Substitutions in a minibinder against a DUF4352 domain-containing protein

The target is a DUF4352 domain-containing protein from Actinomycetes.

Target sequence: MGDVVKDGKFAFKVTKVEKGLSQVGEGFTVSKAQGQYVLIHLTVKNIGDEAQMFTDSAQKLIDIKGRQFDADSGAAALGLSGSNAFLNNINPGNSVKGILLFDVPKNLTLKAVELHDSVFSGGVTVSLDR

Starting sequence of the 80-residue minibinder: NSEEENDPTTPAGRRKRREFRRLERKVIMKIYQLIWNIKILIEKIKKGSGKEALIYALMSIHNIIIIILLTTKIIEALLN

The two are predicted to dock like this:
């Protein structure tokens, strides 16, 4: 965590983890977690030579039991302003700061986030054990 | 409390109008992203790059799903 890692056309840096939120959004854009919301703050830099979309739904959260959770891109799009950074494609050489949203069980212990250039990429794992 | 939310002169009504405009802008931005992804998809198909074409097709499908989600919420807000 805090280190730069790479997968495909993107370099990533996980900067902050927030846990225990029951909802995101305001008014009619509110989404309520089934368990709890976990927010993963990251910087995404395009290290390729073409503008490219960063797809938040391709990213995975991993707990200590090895369970994998996909990002909740629907709830993020509706009510999480930190996900707005991913609404535009990222130009070569540019970085954006954004937030990934996960709906996970309340009593889970985080192990890692797996960050992907695309749904088919091998990904890169960032330890969250704090 | 839909009466208060539908009155644009109340705090709840102003908040609903702000959220409506915010989602509308997101839909427009996602449509631009979809158009760009489709352009690249076509380029990858023409080059015979099947794996890359599949990636951009899936990214386009993701964009379409998000556009539908946001538009549905906008329509629901207009009907309430």
């Amino acid at each position: 965590m805090g280190d730069v890692v790479k997968d495909g056309k993107f370099a990533f840096k996980v900067t902050k983890v927030e846990k225990g939120l029951s909802q995101v959004g305001e008014g009619f854009t509110v989404s309520k977690a089934q368990g709890q919301y976990v927010l993963i703050h990251l910087t995404v830099k395009n290290i390729g030579d073409e503008a490219q979309m960063f797809t938040d739904s391709a990213q995975k959260l991993i707990d200590i039991k090895g369970r994998q959770f996909d990002a909740d891109s629907g709830a993020a799009a509706l009510g999480l302003s930190g996900s707005n950074a991913f609404l535009n494609n990222i130009n070569p050489g540019n970085s954006v700061k954004g937030i990934l949203l996960f709906d996970v069980p309340k009593n889970l212990t985080l192990k890692a986030v797996e960050l992907h250039d695309s749904v088919f990429s091998g990904g890169v794992t960032v330890s969250l054990d704090r | 409390n839909s009466e208060e939310e539908n009155d644009p002169t109340t705090p709840a009504g102003r908040r609903k109008r702000r959220e409506f405009r915010r989602l509308e802008r997101k839909v427009i931005m996602k449509i631009y992203q979809l158009i760009w992804n489709i352009k690249i998809l076509i380029e990858k198909i023409k080059k015979g790059s099947g794996k890359e074409a599949l990636i951009y097709a899936l990214m386009s499908i993701h964009n379409i799903i998000i556009i539908i989600l946001l538009t549905t919420k906008i329509i629901e807000a207009l009907l309430n």

All structures and effects described here are computational predictions, and none has been checked by experiment.

The first mutant combines R22V, K26N and N37D in the binder's second helix, and owing to these substitutions the complex is predicted to weaken. In the starting design, binder Arg22 hydrogen-bonds to the backbone of target Leu78, while binder Lys26 hydrogen-bonds to the target's Asn84 and Ala77 backbone and rests against its Leu87. Binder Asn37 only grazes target Met53 and Asn89. Shorter side chains at positions 22 and 26 may not reach the same partners, but the mutant cannot be placed reliably on the target. The starting design remains the current lead.

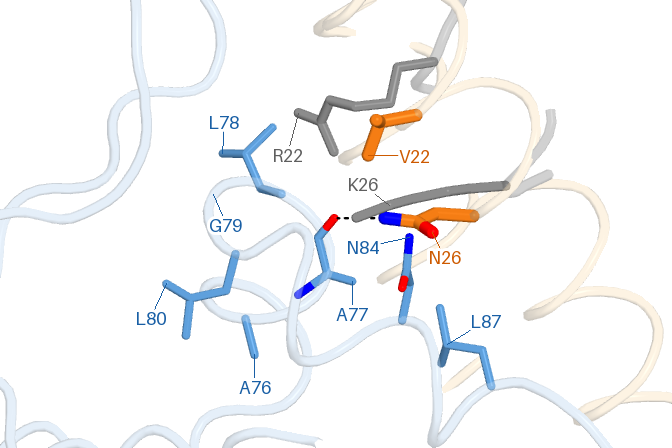
Close-up of K26N and R22V near target Ala77, Leu78, Asn84 and Leu87, with old side chains in gray, new ones in orange and target residues in blue. Each close-up shows one of several predicted models, with close polar atoms joined by dashes; the text counts only contacts that most of the models share.

L23W, also in the second helix, probably leaves the binder holding the target far less tightly, according to the prediction. Binder Leu23 sits among target Phe28, Thr29 and Leu78. The mutant has no dependable bound structure, but a plausible inference is that an indole ring is too bulky for a space that suits leucine.

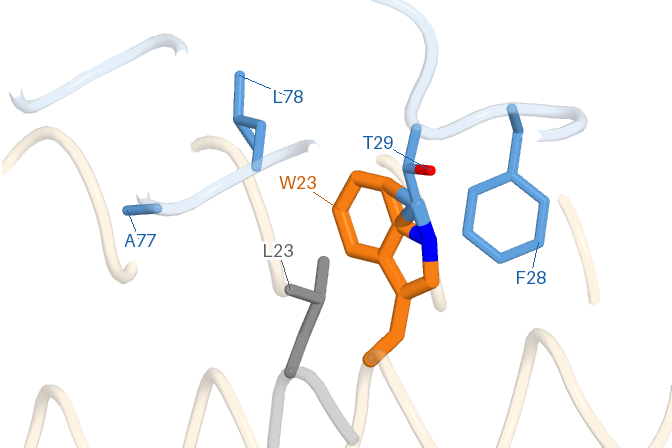
L23W beside target Phe28, Thr29, Ala77 and Leu78.

For the mutant bearing E19M, K73M and A77L, the computed verdict is a strong destabilization of binding. In the current lead, binder Glu19 lies against target Glu26, Phe28 and Thr29, while Lys73 and Ala77 of the binder's third helix touch target Leu78 and Phe28, respectively. Enlarging the alanine could crowd that phenyl ring, although the new contacts are uncertain and no single substitution can be blamed.

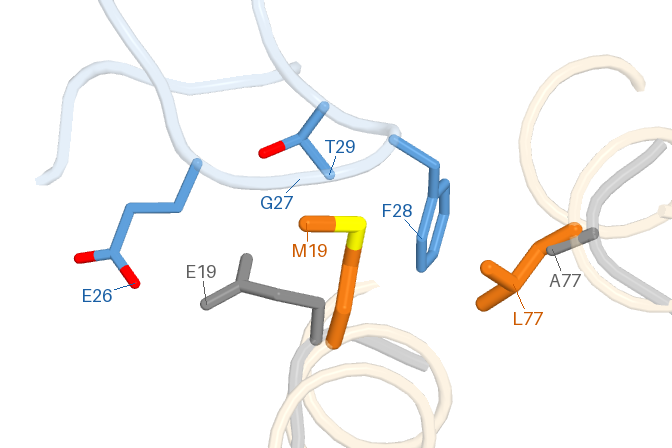
E19M and A77L near target Glu26, Phe28 and Thr29, with the mutant laid onto the earlier design's pose.

For the K26L mutant, the predicted affinity declines. Leucine at binder position 26 lies against target Asn84 and Leu87, but cannot form the lysine's hydrogen bonds to the target's Asn84 and Ala77 backbone. Elsewhere, binder Met29 leaves target Leu87, binder His62 leaves target Met53, and binder Gln33 shifts its hydrogen bond from target Asn89 to the Leu87 backbone. The site appears to want a long side chain with a polar tip, which is also consistent with the mutant containing K26N.

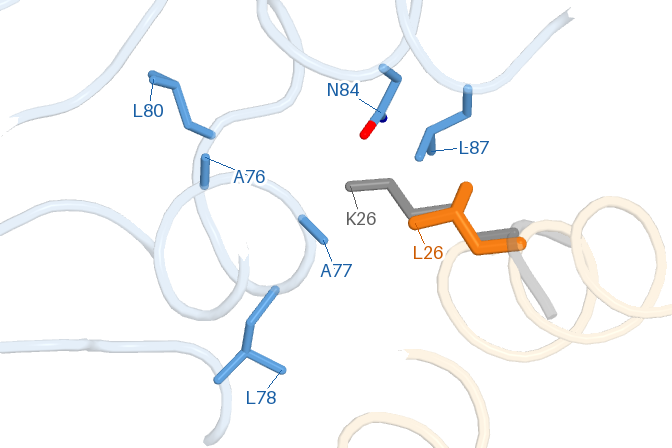
K26L with target Ala77, Asn84 and Leu87.

Carrying I55M in its third helix, the binder forms a modelled interaction weaker than that of the current lead. Methionine keeps the isoleucine's contact with target Phe120 and also reaches Ser118. Binder Lys26 gains packing against target Ala77, but binder His62 and Asn63 lose target Met53, and binder Gln33 again trades target Asn89 for the Leu87 backbone. The longer, more flexible side chain may seat the helix less well.

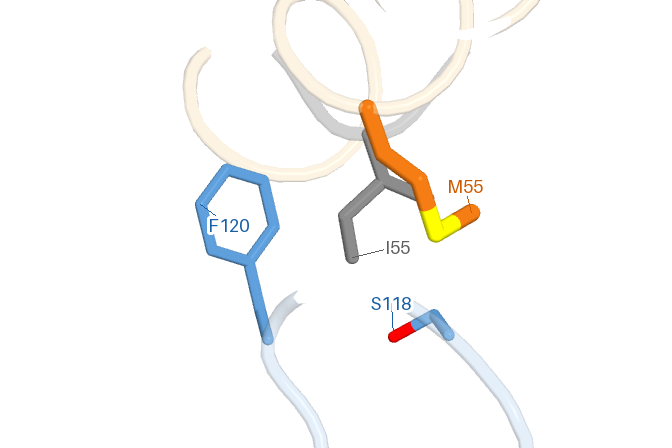
I55M next to target Ser118 and Phe120.

Owing to E19Y, Q33H and L54M together, the complex is expected to weaken sharply. Binder Gln33 ordinarily lies against target Met53 and hydrogen-bonds to Asn89, an arrangement that a rigid imidazole may not reproduce. However, the mutant also alters binder Glu19, beside target Glu26, and binder Leu54, which touches target Phe120. Without a trustworthy bound structure or the single substitutions, the cause stays unresolved.

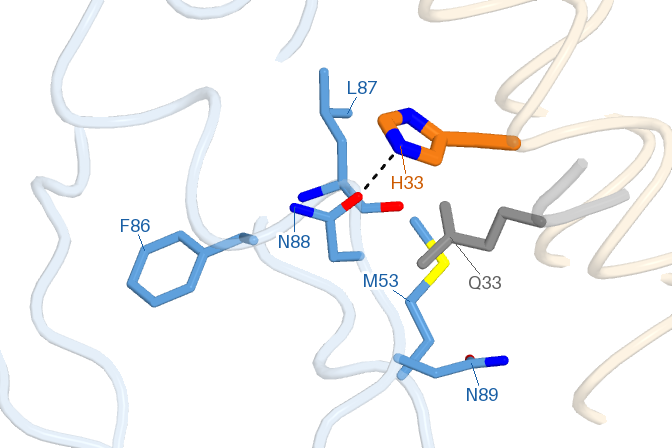
Q33H among target Met53, Phe86, Leu87 and Asn89.

I66A probably leaves the binder much less tightly bound, as computed. Binder Ile66, in the third helix, covers Ser73 and Ala77 on a target helix. The mutant's placement is uncertain, but those target residues are small, so trimming the isoleucine to a methyl group likely opens a gap that they cannot fill.

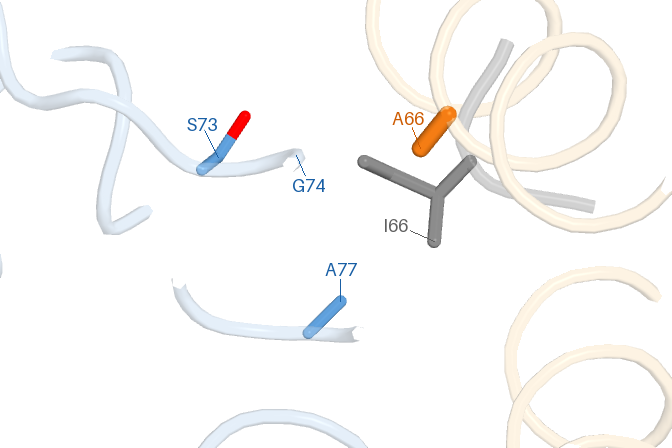
I66A opposite target Ser73, Gly74 and Ala77.

The next substitution is E19L alone, and the predicted verdict is that it stabilizes binding. Leucine preserves the glutamate's packing against target Glu26, Phe28 and Thr29 while removing a negative charge close to Glu26, which now forms a salt bridge with binder Arg22. Relief of charge repulsion is the likely explanation. E19M and E19Y also remove the charge, so those mutants presumably suffer from their other substitutions or from side-chain shape. The E19L mutant becomes the current lead.

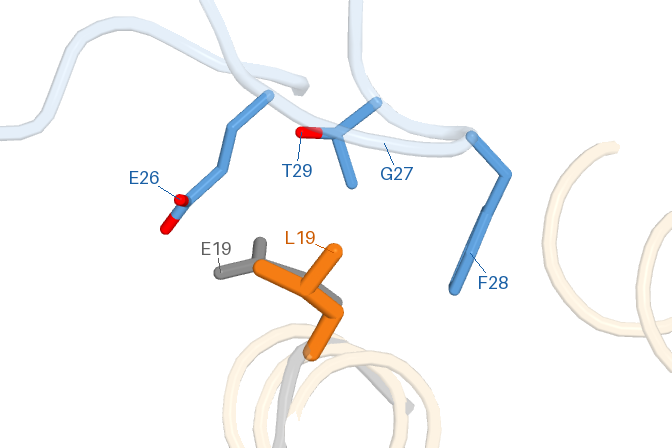
E19L alongside target Glu26, Gly27, Phe28 and Thr29.

For the mutant adding R18E, I66E and A77I, the modelled affinity falls steeply. In the current lead, binder Arg18 has no persistent partner, binder Ile66 touches target Ser73, and binder Ala77 touches target Phe28. The new contacts cannot be assigned. Burying a carboxylate at position 66, crowding position 77 and adding an acid near target Glu26 are all possible costs.

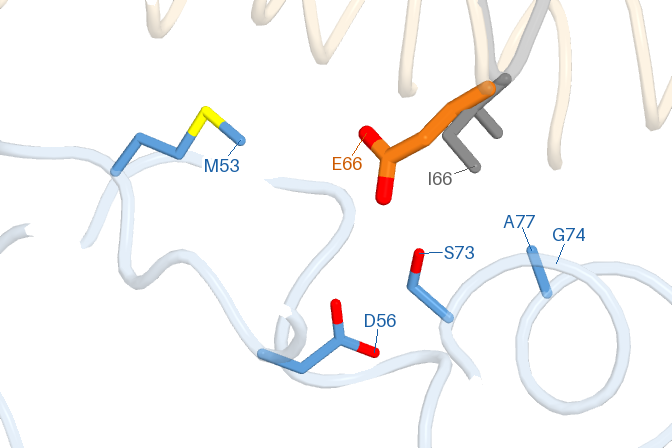
I66E near target Asp56, Ser73 and Ala77, with the mutant superimposed on the earlier design's pose.

Carrying F20I, K30L and I40K in its second helix, the binder is predicted to engage the target more strongly than the current lead does. Binder Ile20 and Leu30 retain their predecessors' contacts with target Phe28 and Leu87, respectively. Binder Lys40 forms a salt bridge with target Glu50, where isoleucine has no lasting contact. Meanwhile, binder Gln33 moves from target Asn89 to Leu87, and binder His62 loses target Met53 and Thr55. The new charge pair and a more hydrophobic partner for target Leu87 may both help, but their effects are not separated. All three substitutions are carried forward.

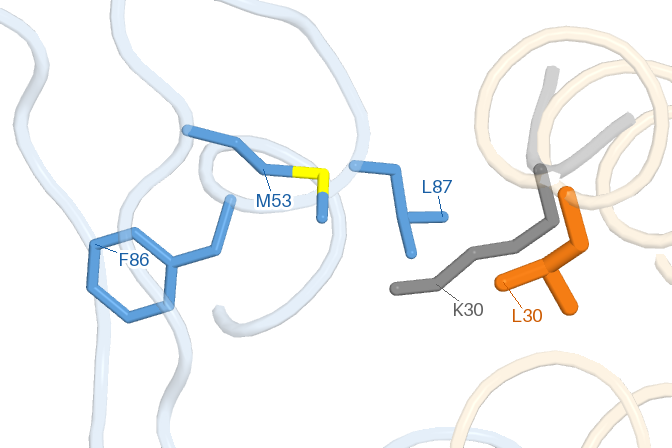
K30L with target Met53, Phe86 and Leu87.

With I20E, the computed complex stays about as stable as before. Glutamate still leans on target Phe28, although binder Leu19 loses touch with target Thr29. Tolerance of a charge suggests that position 20 is a partly exposed site at the rim of the interface. The current lead keeps Ile20.

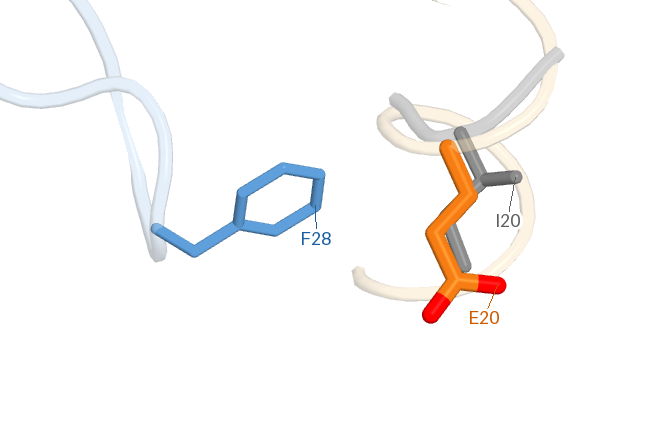
I20E beside target Phe28.

W36F, in the second helix, is expected to leave the binder holding the target about as tightly. Phenylalanine meets target Ala51, Met53 and Asn89 just as tryptophan does, while binder Gln33 loses its hydrogen bond to the backbone of target Leu87. The smaller aromatic ring seems sufficient for this surface but offers no advantage, so binder Trp36 is retained.

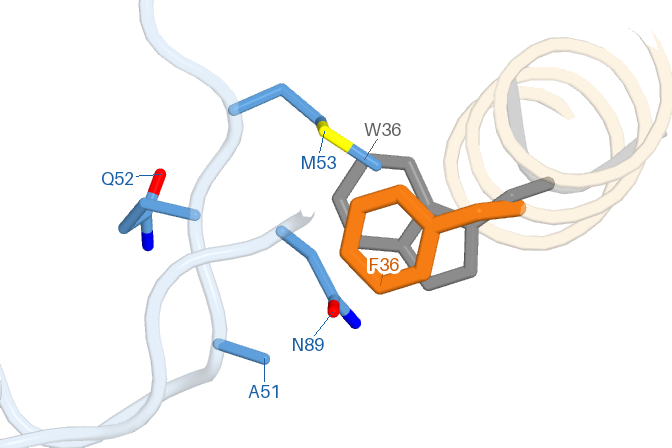
W36F against target Ala51, Gln52, Met53 and Asn89.

On L70Y, in the third helix, the modelled verdict is a severe destabilization of binding. Binder Leu70 nestles against target Ala77 and Leu78, and no credible bound arrangement emerges with tyrosine. As with L23W, a larger, rigid aromatic group probably does not fit, and the hydroxyl may be an added burden in nonpolar surroundings.

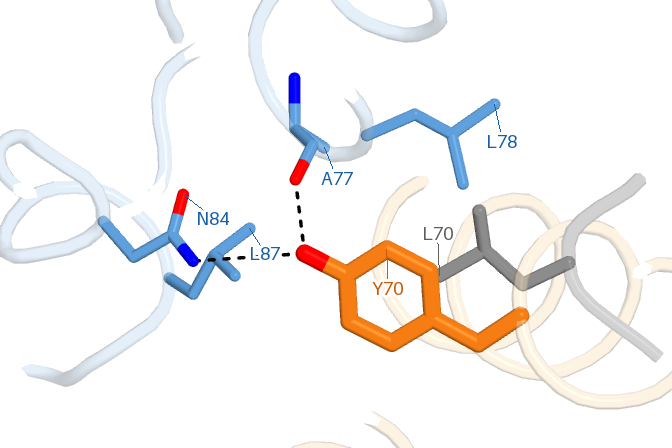
L70Y near target Ala77, Leu78, Asn84 and Leu87.

For the R18F mutant, the predicted affinity holds roughly steady. In the current lead, Arg18 of the binder's second helix now forms a salt bridge with target Glu26. Phenylalanine makes no consistent contact, and binder Arg22 also loses its bridge to that glutamate, while binder Lys26 gains packing against target Asn84. These charge pairs may therefore be worth little, which suggests that E19L helps mainly by removing repulsion. Binder Arg18 stays.

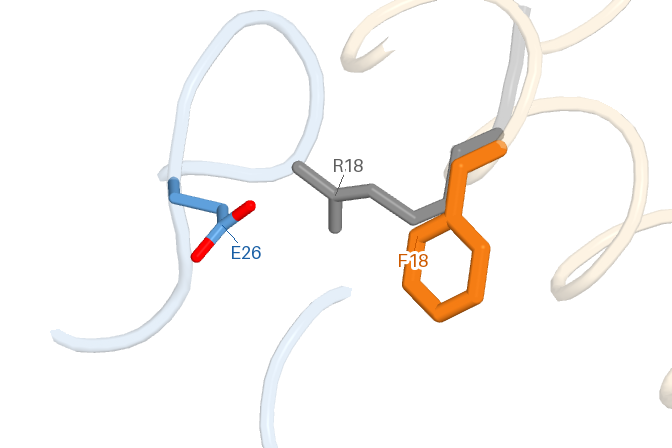
R18F with target Glu26.

Carrying L58I in its third helix, the binder forms a computed interaction that about matches that of the current lead. Both isomers lie against target Phe120, and no other contact changes. The position seems indifferent to where the hydrophobic side chain branches, and the substitution is not adopted.

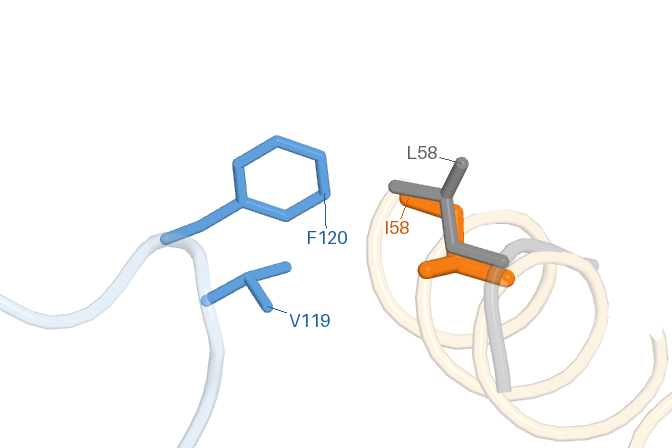
L58I next to target Val119 and Phe120.

Owing to the combination of L23I, M29S and K73F, the predicted complex weakens greatly. In the current lead, binder Leu23 contacts target Phe28, Thr29 and Leu78, binder Met29 contacts target Leu87, and binder Lys73 contacts target Leu78. The mutant cannot be positioned with confidence. Altered branching and a new ring could disturb the fit around target Leu78, and serine offers little hydrophobic surface, but the share of each is unknown.

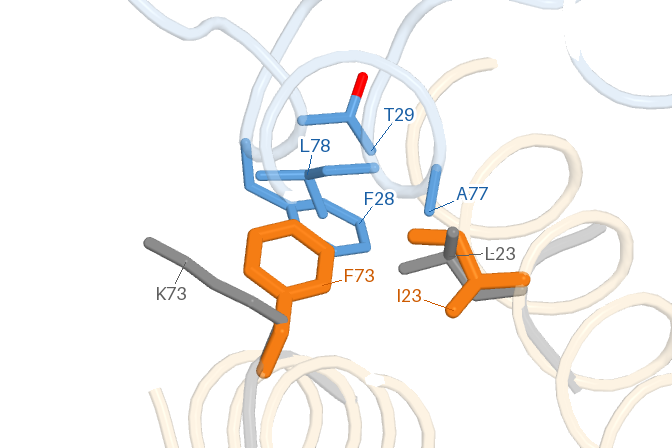
L23I and K73F near target Phe28, Thr29 and Leu78, with the mutant overlaid on the earlier design's pose.

M59N, in the third helix, probably leaves the binder gripping the target more tightly, by prediction. Asparagine keeps the methionine's contact with target Met53 and adds a hydrogen bond to target Thr55. Binder His62 regains both of those residues, and binder Gln33 returns from target Leu87 to its hydrogen bond with Asn89. A compact amide appears to suit a surface where a hydroxyl adjoins a hydrophobic side chain. The substitution is kept.

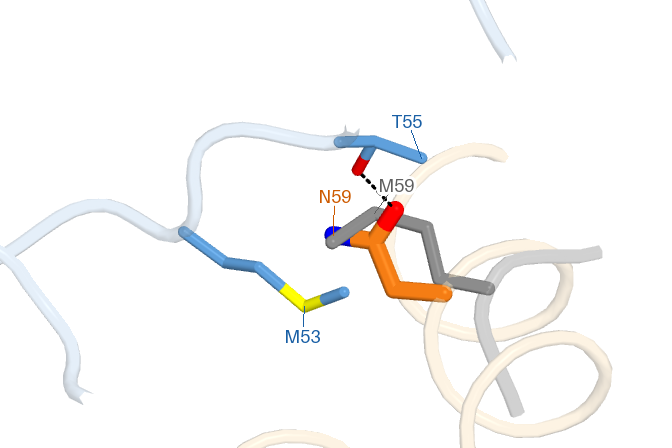
M59N beside target Met53 and Thr55.

The best design of the series thus carries E19L, F20I, K30L, I40K and M59N. It is predicted to bind far better than the starting design, and its interface is modelled with confidence.

Final sequence: NSEEENDPTTPAGRRKRRLIRRLERKVIMLIYQLIWNIKKLIEKIKKGSGKEALIYALNSIHNIIIIILLTTKIIEALLN

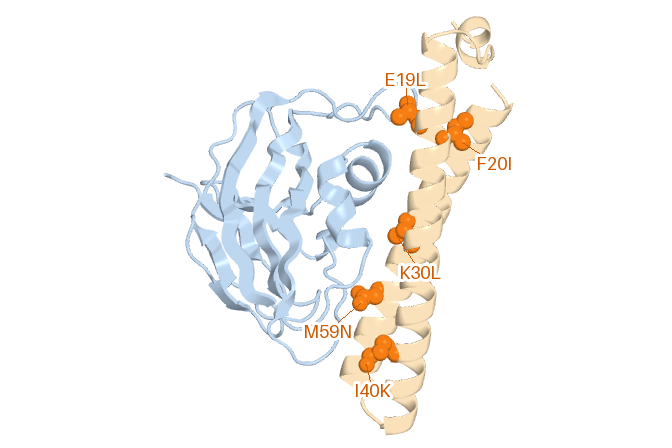
The whole final complex, with the target in pale blue, the binder in pale orange and the side chains that differ from the start as orange spheres.

Against this target, the predictions favor a pair of helices with closely fitted aliphatic side chains at the centre of the interface. Binder Leu23 and Leu70 flank target Leu78, with Leu23 also meeting target Phe28, and binder Ile66 covers target Ser73. Single substitutions argue strongly against large aromatics at positions 23 and 70 and against truncation at 66. At target Phe120, the favored binder residues are Leu54, Ile55 in preference to methionine, and either leucine or isoleucine at 58. Position 36 accepts either aromatic residue examined, and positions 18 and 20 appear tolerant.

Around this core, the predictions favor polar groups matched to specific partners: a long hydrogen-bond donor at binder position 26 for the target's Asn84 and Ala77 backbone, and a short amide at 59 for target Thr55. Binder Leu30 against target Leu87, binder Gln33 against target Asn89 and binder Lys40 against target Glu50 also belong to the favored design, though the evidence for them comes from combined substitutions. Binder position 19 is best served by an uncharged residue such as leucine, which keeps the packing on the target's loop and avoids placing an acid against its Glu26.